The target is a response regulator transcription factor from an unclassified Chloroflexota bacterium, possibly a single domain of it. The site spans strands, helices and loops, mixing nonpolar and charged side chains.

Target sequence: MAMALDVAIPVVDPYGSVFRLLRSVELPFSLFRVEDTSEIAADAPFAILSSYGKADAAAVEELAGRVPTVVYAVQVRANEPAPLMRAMAYVSDRMPVGLIRDVIVSALSRASV

Starting antibody Fv: VH: QVQLQESGPGLVKPSETLSLTCTVSGFSISSSKVHWVRQAPGKGLEWLGVIYTNGKTKYNTPFTSRLTISVDTSKNQFSLKLSSVTAADTAVYYCAREENFALAHWGQGTLVTVSS VL: EIVLTQSPDFQSVTPKEKVTITCRASQSADGGLHWYQQKPDQSPKLLIKHVSQSASGIPSRFSGSGSGTDFTLTINSLEAEDAATYYCQQSPSGSWTFGQGTKLEIK

Backbone model:
């Protein structure tokens, strides 16, 4: 378990905003920023996918269908649901930082089993 | 067992195009990223570029105008073309398969000499 | 682009000694720092991935550590077969770089 936290986790984030926000969450593992889901091979152990609105639904379905994925949503409006399609969890910039951290760490732990 | 093998001409004339093939087995071409790396004699490793699982490529900045990396899924092959070569392009050329952002599997390498 | 500077460039070492090779990145490499071993006339071989994780089949005498911009490869009891050139490598999206290499010889 402790050595599973030494992995580097890709963050799919074409705009960079989610990646910068995630650096402040103090996750117990390292992060990369990549520009799109094509940079994530099937042997990736886990991925974080940025979502900037409903236009990203196809990317969520594509990536989460092949790699354990947590979606980090920004700019969530009051009436935009966080659909549980194939992603392990959804978090957003409107959540407390500690909760964002706990959800992501829990999802990573479940994916490595 | 993942295997990669580079092949191509060992000698290329200046100004011509260097063309290499990497034949692979033991993994699905559609699920892996493949990189090209070269090493001039007595020098260090130099990353050239990568082809992603969807066919998109990225090249090291000095090579963007001269380098083409491609894939032929029917032949289980990746290819490298480097145009307008000079003596500075003399090197051992490697193809390598990425696992989770590290180059876990390497071909044996093939020496290409650029000489008149 | 992240420039990786290794130290030392060359070291002559005695078997059973502990050897330390450093790699300094021009900006933070986070967990995307890896180490390769290349013996004469051979392809590079992945040794340590993601700073400290041993690759498959790598002897336990090899270990990696570090964070931020400073990283270390340690060989805890050098064996004659460890004579090689060692490279650190960084892999952020779109741009991959190698250190200049550290050559170890047995004396």
């Amino acid at each position: 378990m402790a050595m599973a936290l030494d992995v580097a986790i890709p963050v799919v984030d074409p705009y960079g905003s989610v990646f910068r926000l995630l650096r402040s969450v103090e996750l117990p593992f390292s992060l990369f920023r990549v520009e799109d889901t094509s940079e994530i091979a099937a042997d990736a152990p886990f991925a974080i996918l940025s979502s900037y609105g409903k236009a990203d639904a196809a990317a969520v379905e594509e990536l989460a269908g092949r790699v354990p994925t947590v979606v980090y949503a920004v700019q969530v409006r009051a009436n935009e649901p966080a659909p549980l399609m194939r992603a392990m969890a959804y978090v957003s910039d409107r959540m407390p930082v500690g909760l964002i951290r706990d959800v992501i760490v829990s999802a990573l732990s479940r994916a490595s089993v | 067992q993942v295997q990669l093998q580079e092949s191509g001409p060992g000698l290329v004339k200046p100004s011509e195009t260097l063309s290499l093939t990497c034949t692979v087995s033991g993994f699905s071409i559609s699920s892996s990223k493949v990189h090209w790396v070269r090493q001039a004699p007595g020098k260090g490793l130099e990353w050239l570029g990568v082809i992603y699982t969807n066919g998109k490529t990225k090249y090291n900045t000095p090579f963007t105008s001269r380098l083409t990396i491609s894939v032929d899924t029917s032949k289980n092959q990746f290819s490298l073309k480097l145009s307008s070569v000079t003596a500075a392009d003399t090197a051992v050329y490697y193809c390598a398969r990425e696992e989770n952002f590290a180059l876990a599997h390497w071909g044996q390498g093939t020496l290409v000499t650029v000489s008149s | 682009e992240i420039v990786l500077t290794q130290s030392p460039d060359f070291q002559s070492v005695t078997p059973k000694e502990k050897v330390t090779i450093t790699c300094r990145a021009s900006q933070s490499a986070d967990g995307g720092l890896h180490w390769y071993q290349q013996k004469p006339d051979q392809s590079p071989k992945l040794l340590i991935k993601h700073v400290s994780q041993s690759a498959s089949g790598i002897p336990s005498r090899f270990s990696g550590s570090g964070s931020g911009t400073d990283f270390t490869l340690t060989i805890n009891s050098l064996e004659a077969e460890d004579a090689a050139t060692y490279y650190c490598q960084q892999s952020p999206s779109g741009s991959w770089t190698f250190g200049q290499g550290t050559k170890l010889e047995i004396k």

Structures and binding effects alike are computed, not measured, and may be mistaken. Numbering runs sequentially along each chain, and heavy-chain and light-chain residues belong to the antibody. Each variant is built on and compared with the running best, initially the starting design.

Problem: What does tyrosine in place of light-chain Asp30 do?

Solution: It is expected to hurt. This CDR-L1 aspartate forms a salt bridge with target Arg23, which neutral tyrosine cannot do. The variant cannot be placed reliably, so its contacts are unknown.

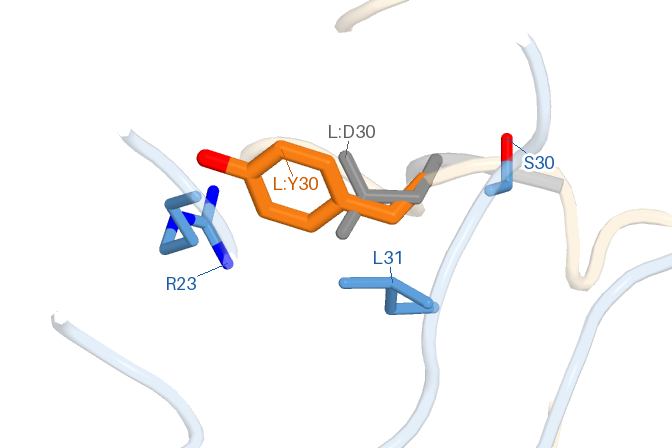
Tyrosine (orange) in place of light-chain Asp30 (gray), overlaid on the earlier pose, with target Arg23, Ser30 and Leu31 in blue. Only one of the repeated predictions is pictured each time, with dashes for its possible hydrogen bonds; the discussion ignores those that don't recur across predictions.

Problem: How do isoleucine in place of heavy-chain Ser31 and threonine in place of heavy-chain Tyr52 fare?

Solution: Predicted binding is reduced. The serine only grazes the target, while the CDR-H2 tyrosine rests against target Ser38 and Glu39. Losing that ring may matter, but the mutations come together and yield no dependable structure.

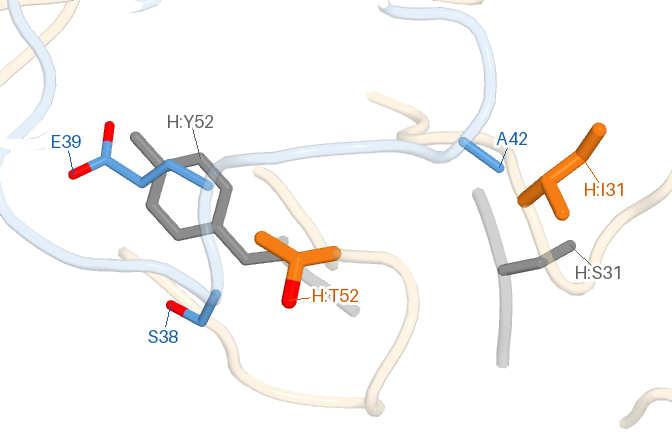
Heavy-chain threonine in place of Tyr52 and isoleucine in place of Ser31, with target Ser38, Glu39 and Ala42.

Problem: What about asparagine in place of heavy-chain Lys33, with tyrosine in place of heavy-chain Glu99?

Solution: The pair is predicted to strengthen binding greatly and becomes the running best. Asparagine keeps lysine's hydrogen bond to the backbone of target Glu39. In CDR-H3, tyrosine lies against target Asp43, where glutamate brought two negative charges together. Heavy-chain Ser31 and Ser32 gain hydrogen bonds to that target loop, although the bridge to target Arg23 disappears. Relieved repulsion is a plausible cause, but neither mutation is tested alone.

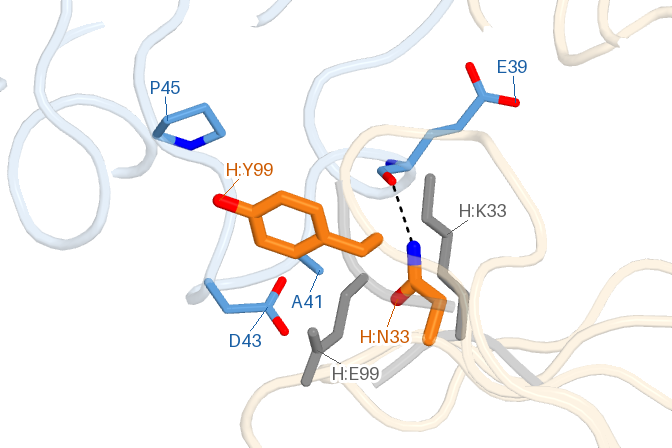
Heavy-chain asparagine in place of Lys33 and tyrosine in place of Glu99, with target Glu39, Ala41 and Asp43.

Problem: What follows from serine in place of heavy-chain Thr53 and isoleucine in place of light-chain Gln53?

Solution: Predicted binding is improved, and both are carried forward. Serine stays against target Ala41 and adds a hydrogen bond to the backbone of Ala42. In CDR-L2, glutamine meets target Val7, whereas the branched, nonpolar isoleucine covers Asp6 through Ala8. Either change could contribute.

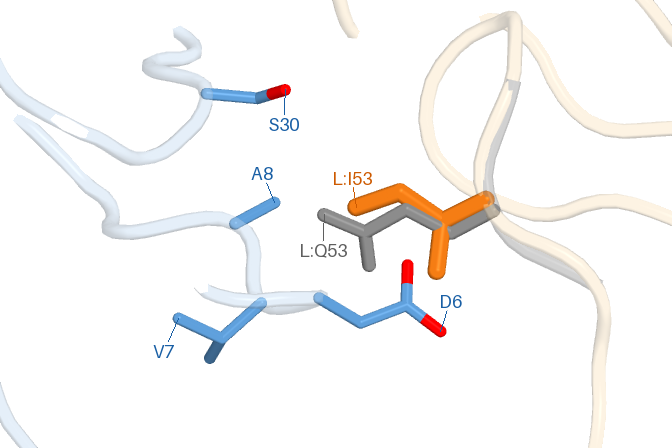
Isoleucine in place of light-chain Gln53, with target Asp6, Val7 and Ala8.

Problem: How do proline in place of heavy-chain Phe101 and arginine in place of light-chain Gly32 compare?

Solution: They come out far behind in the prediction. The CDR-H3 phenylalanine touches target Phe32, Val34, Glu39 and Ile40; proline reaches only the first. Arginine adds contact with target Phe32 and a hydrogen bond to the Arg33 backbone, but light-chain Asp30 loses its own bond there. Lost nonpolar contact and crowding are both possible causes.

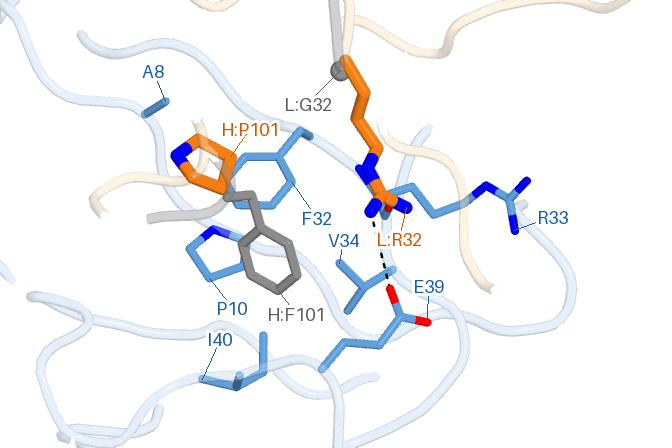
Proline in place of heavy-chain Phe101 and arginine in place of light-chain Gly32, with target Phe32, Arg33 and Val34.

Problem: What do arginine in place of heavy-chain Ser32 and leucine in place of light-chain Ile53 do?

Solution: They are predicted to weaken binding. Arginine replaces serine's hydrogen bond to target Asp43 with a salt bridge, but heavy-chain Arg97 loses its bridge, suggesting that the arginines compete. Leucine touches the same residues as isoleucine.

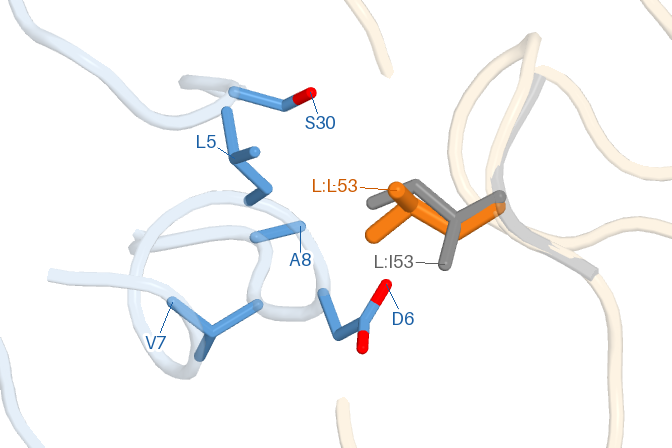
Leucine in place of light-chain Ile53, with target Asp6, Val7 and Ala8.

Problem: What about histidine in place of heavy-chain Ser53 and phenylalanine in place of heavy-chain Asn100?

Solution: This variant is less likely to bind, by the model. Histidine exchanges the hydrogen bond to target Ala42 for bonds to Ser38, Ile40 and Arg66. Phenylalanine meets target Pro10, Ala44 and Pro45 but forfeits asparagine's bond to the Ala8 backbone. Heavy-chain Ser31 and Ser32 also release target Asp43, so the new contacts apparently fail to repay the losses.

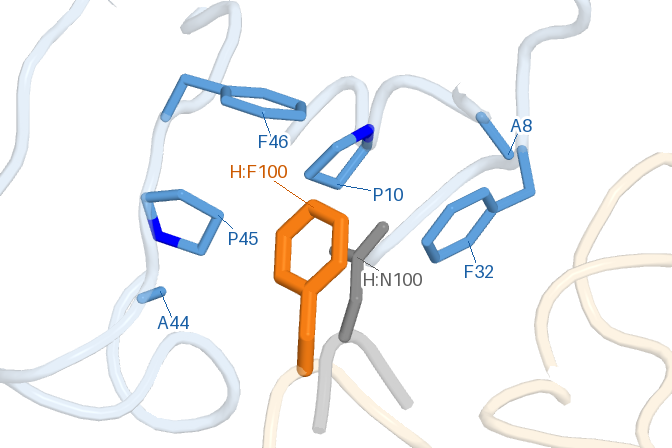
Phenylalanine in place of heavy-chain Asn100, with target Ala8, Pro10, Ala44 and Pro45.

Problem: How does histidine in place of heavy-chain Arg97 fare?

Solution: Predicted binding is reduced. Arginine forms a salt bridge with target Asp43, while the shorter, mostly neutral histidine hardly reaches it. The missing charge pair is the likely cost.

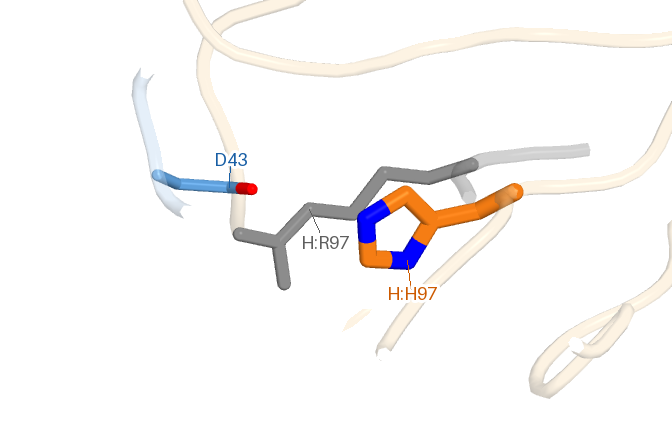
Histidine in place of heavy-chain Arg97, with target Asp43.

Problem: What does phenylalanine in place of light-chain Gly31 do?

Solution: It is expected to help and joins the running best. Like glycine, it only brushes target Phe32, so its own contacts do not explain the gain. The effect may be indirect: heavy-chain Asn54 now meets target Ser38, and light-chain Pro92 gains contact with target Phe32 as heavy-chain Asn100 loses it.

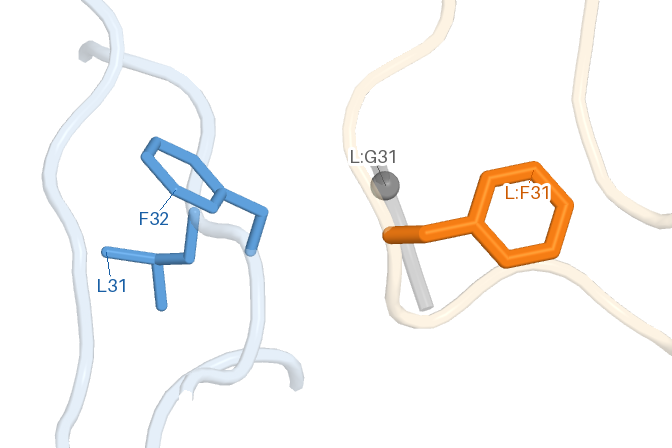
Phenylalanine in place of light-chain Gly31, with target Leu31 and Phe32.

Problem: What follows from asparagine in place of heavy-chain Tyr52?

Solution: Predicted binding is sharply reduced, and no trustworthy pose emerges. Both variants that shrink this residue fall behind, suggesting that target Ser38 and Glu39 favor the broad ring lying against them.

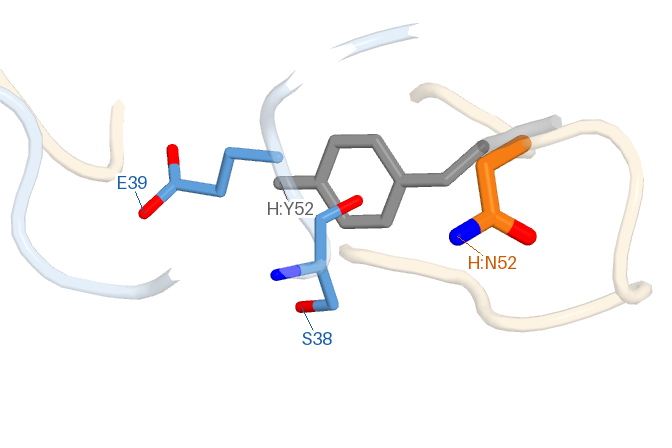
Asparagine in place of heavy-chain Tyr52, overlaid on the earlier pose, with target Ser38 and Glu39.

Problem: How do leucine in place of light-chain Asp30 and arginine in place of light-chain Ile53 fare?

Solution: They are expected to hurt badly. In the running best, the aspartate touches target Phe19 and holds Arg33 through a salt bridge and a backbone hydrogen bond; leucine merely skims them. Arginine gains a bridge to target Asp6 and a bond to the Leu5 backbone, apparently too little compensation. Heavy-chain Lys58 also loses its bridge to target Glu39.

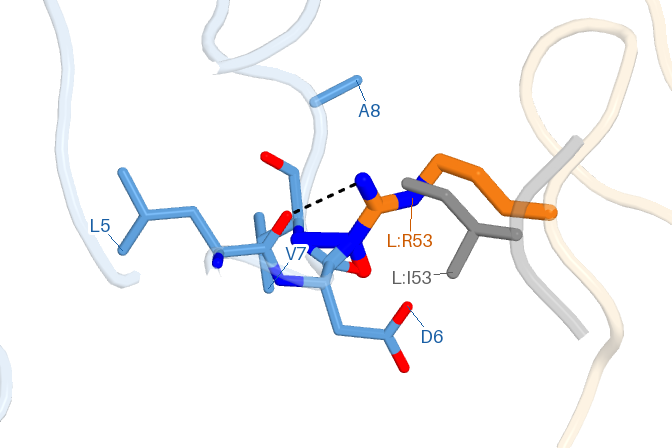
Arginine in place of light-chain Ile53, with target Leu5, Asp6 and Val7.

Problem: What about leucine in place of light-chain Gly32?

Solution: It comes out far behind in the prediction. Leucine presses against target Phe32, which glycine scarcely reaches. However, light-chain His50 loses contact with that ring, and heavy-chain Asn100 loses its hydrogen bond to target Ala8. Despite new salt bridges elsewhere, the added bulk seems to displace useful neighbors.

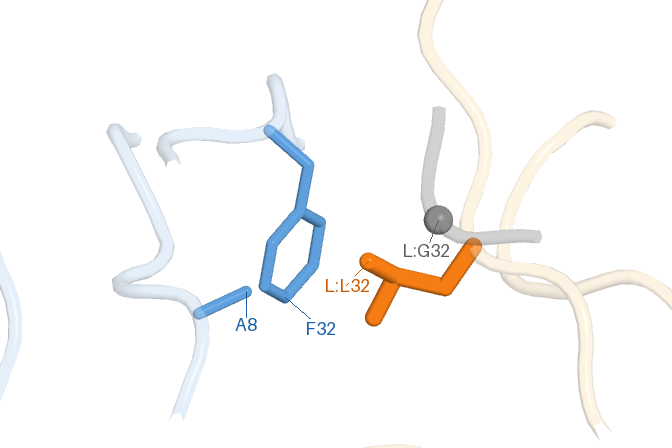
Leucine in place of light-chain Gly32, with target Ala8 and Phe32.

Problem: What does tyrosine in place of heavy-chain Phe101 do?

Solution: It is predicted to weaken binding. Tyrosine gains a hydrogen bond to the backbone of target Glu39 but loses the contacts phenylalanine now makes with Pro10 and Ile40. Accommodating the hydroxyl may draw the ring away from these nonpolar residues.

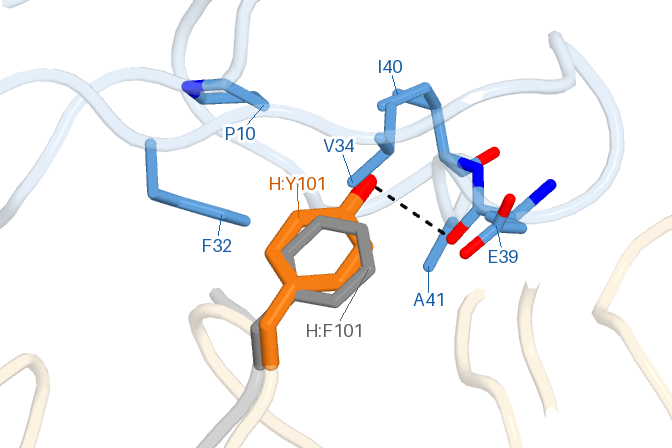
Tyrosine in place of heavy-chain Phe101, with target Pro10, Phe32, Val34, Glu39 and Ile40.

Problem: How do aspartate in place of heavy-chain Ser31 and leucine in place of light-chain Gly32 compare?

Solution: The variant is much less likely to bind, by the model. Aspartate keeps serine's backbone bonds to target Ala42 and Asp43 but sets a like charge against the latter. Leucine again meets target Phe32 and disturbs the same neighbors. Since leucine alone is very costly, aspartate's share is unclear.

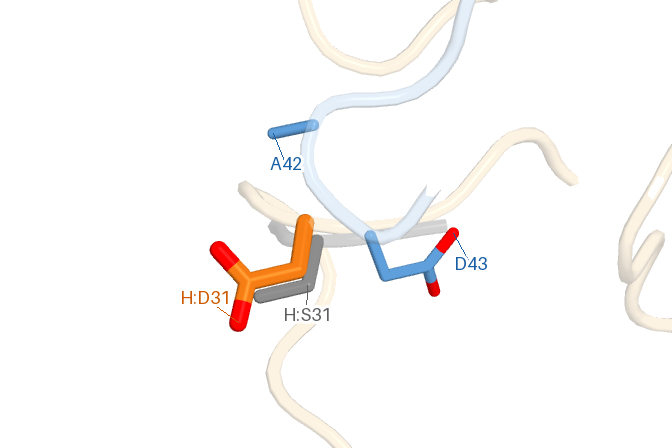
Aspartate in place of heavy-chain Ser31, with target Ala42 and Asp43.

Problem: What follows from aspartate in place of heavy-chain Ser31 with histidine in place of heavy-chain Asn33?

Solution: Predicted binding is greatly reduced. The antibody shifts, and these CDR-H1 positions abandon their bonds to the backbone of target Glu39, Ala42 and Asp43. Aspartate instead meets target Pro83, and histidine meets Leu84 and Met88. Repulsion, bulk or both may disfavor the original pose.

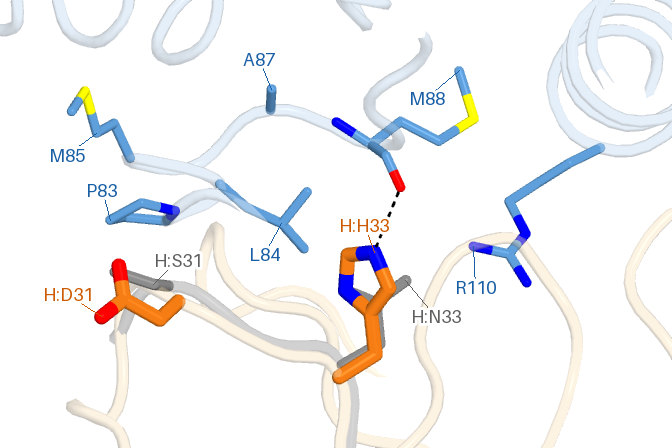
Heavy-chain histidine in place of Asn33 and aspartate in place of Ser31, with the earlier binder overlaid on the variant's pose near target Pro83, Leu84 and Met88.

Problem: What about leucine in place of heavy-chain Asn54 and lysine in place of heavy-chain Asn100?

Solution: They are predicted to weaken binding severely. Leucine touches target Arg66 instead of Ser38. Lysine finds no stable partner, whereas the asparagine it replaces bonds to the backbone of target Ala8 and touches Pro45. Heavy-chain Phe101 also leaves target Val34 and Glu39, suggesting wider disruption of CDR-H3.

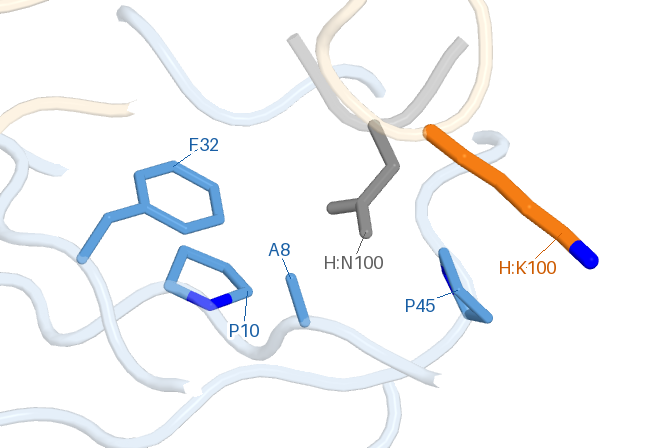
Lysine in place of heavy-chain Asn100, with target Ala8, Pro10, Phe32 and Pro45.

Problem: How do tyrosine in place of heavy-chain Ser32 and asparagine in place of heavy-chain Arg97 fare?

Solution: They come out far behind in the prediction. Target Asp43 loses both serine's hydrogen bond and arginine's salt bridge. Tyrosine simply leans on it, and asparagine makes no lasting contact. New contacts from heavy-chain Tyr99 and Asn100 appear to be poor substitutes.

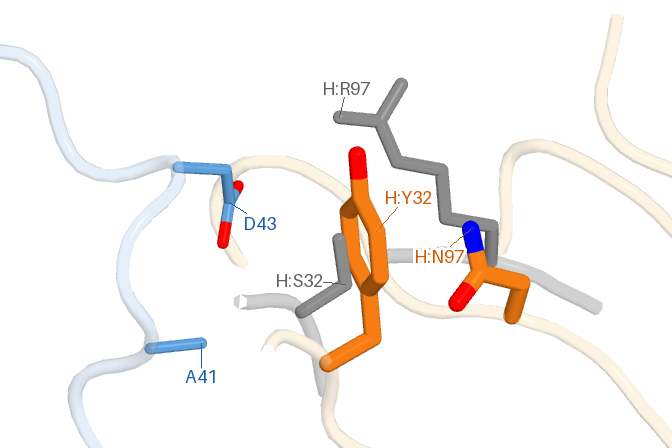
Heavy-chain tyrosine in place of Ser32 and asparagine in place of Arg97, with target Ala41 and Asp43.

The best design overall carries heavy-chain Asn33, Ser53 and Tyr99 with light-chain Phe31 and Ile53. It comes out far ahead of the start in the prediction, with a confidently modelled interface.

Final sequence: VH: QVQLQESGPGLVKPSETLSLTCTVSGFSISSSNVHWVRQAPGKGLEWLGVIYSNGKTKYNTPFTSRLTISVDTSKNQFSLKLSSVTAADTAVYYCAREYNFALAHWGQGTLVTVSS VL: EIVLTQSPDFQSVTPKEKVTITCRASQSADFGLHWYQQKPDQSPKLLIKHVSISASGIPSRFSGSGSGTDFTLTINSLEAEDAATYYCQQSPSGSWTFGQGTKLEIK

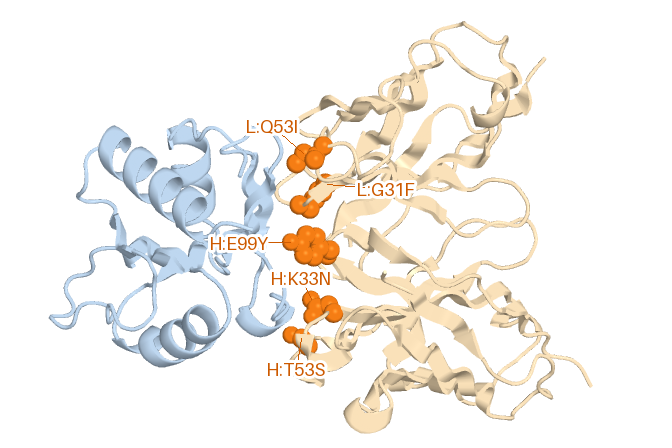
The final complex, with the target pale blue, the antibody pale orange and side chains that differ from the start as orange spheres.

The predictions favor a binder that complements the target's acidic stretch from Glu39 to Asp43. Small polar residues, heavy-chain Ser31, Ser32, Asn33 and Ser53, supply hydrogen bonds, mostly to its backbone. Heavy-chain Arg97 and Lys58 supply positive charge, with a neutral tyrosine at heavy-chain position 99 and a broad ring at 52.

For the nonpolar patch of target Pro10, Phe32, Val34 and Ile40, they favor heavy-chain Phe101, beside an Asn100 that bonds to the target backbone. On the light chain, they favor Asp30 paired with target Arg33, nonpolar Ile53 along target Asp6 and Val7, and phenylalanine at position 31, whose benefit remains unexplained.

They argue against bulk at light-chain Gly32, a hydroxyl on heavy-chain Phe101 and, less certainly, negative charge near target Asp43. Added contacts are often predicted to be a poor trade when established ones are lost.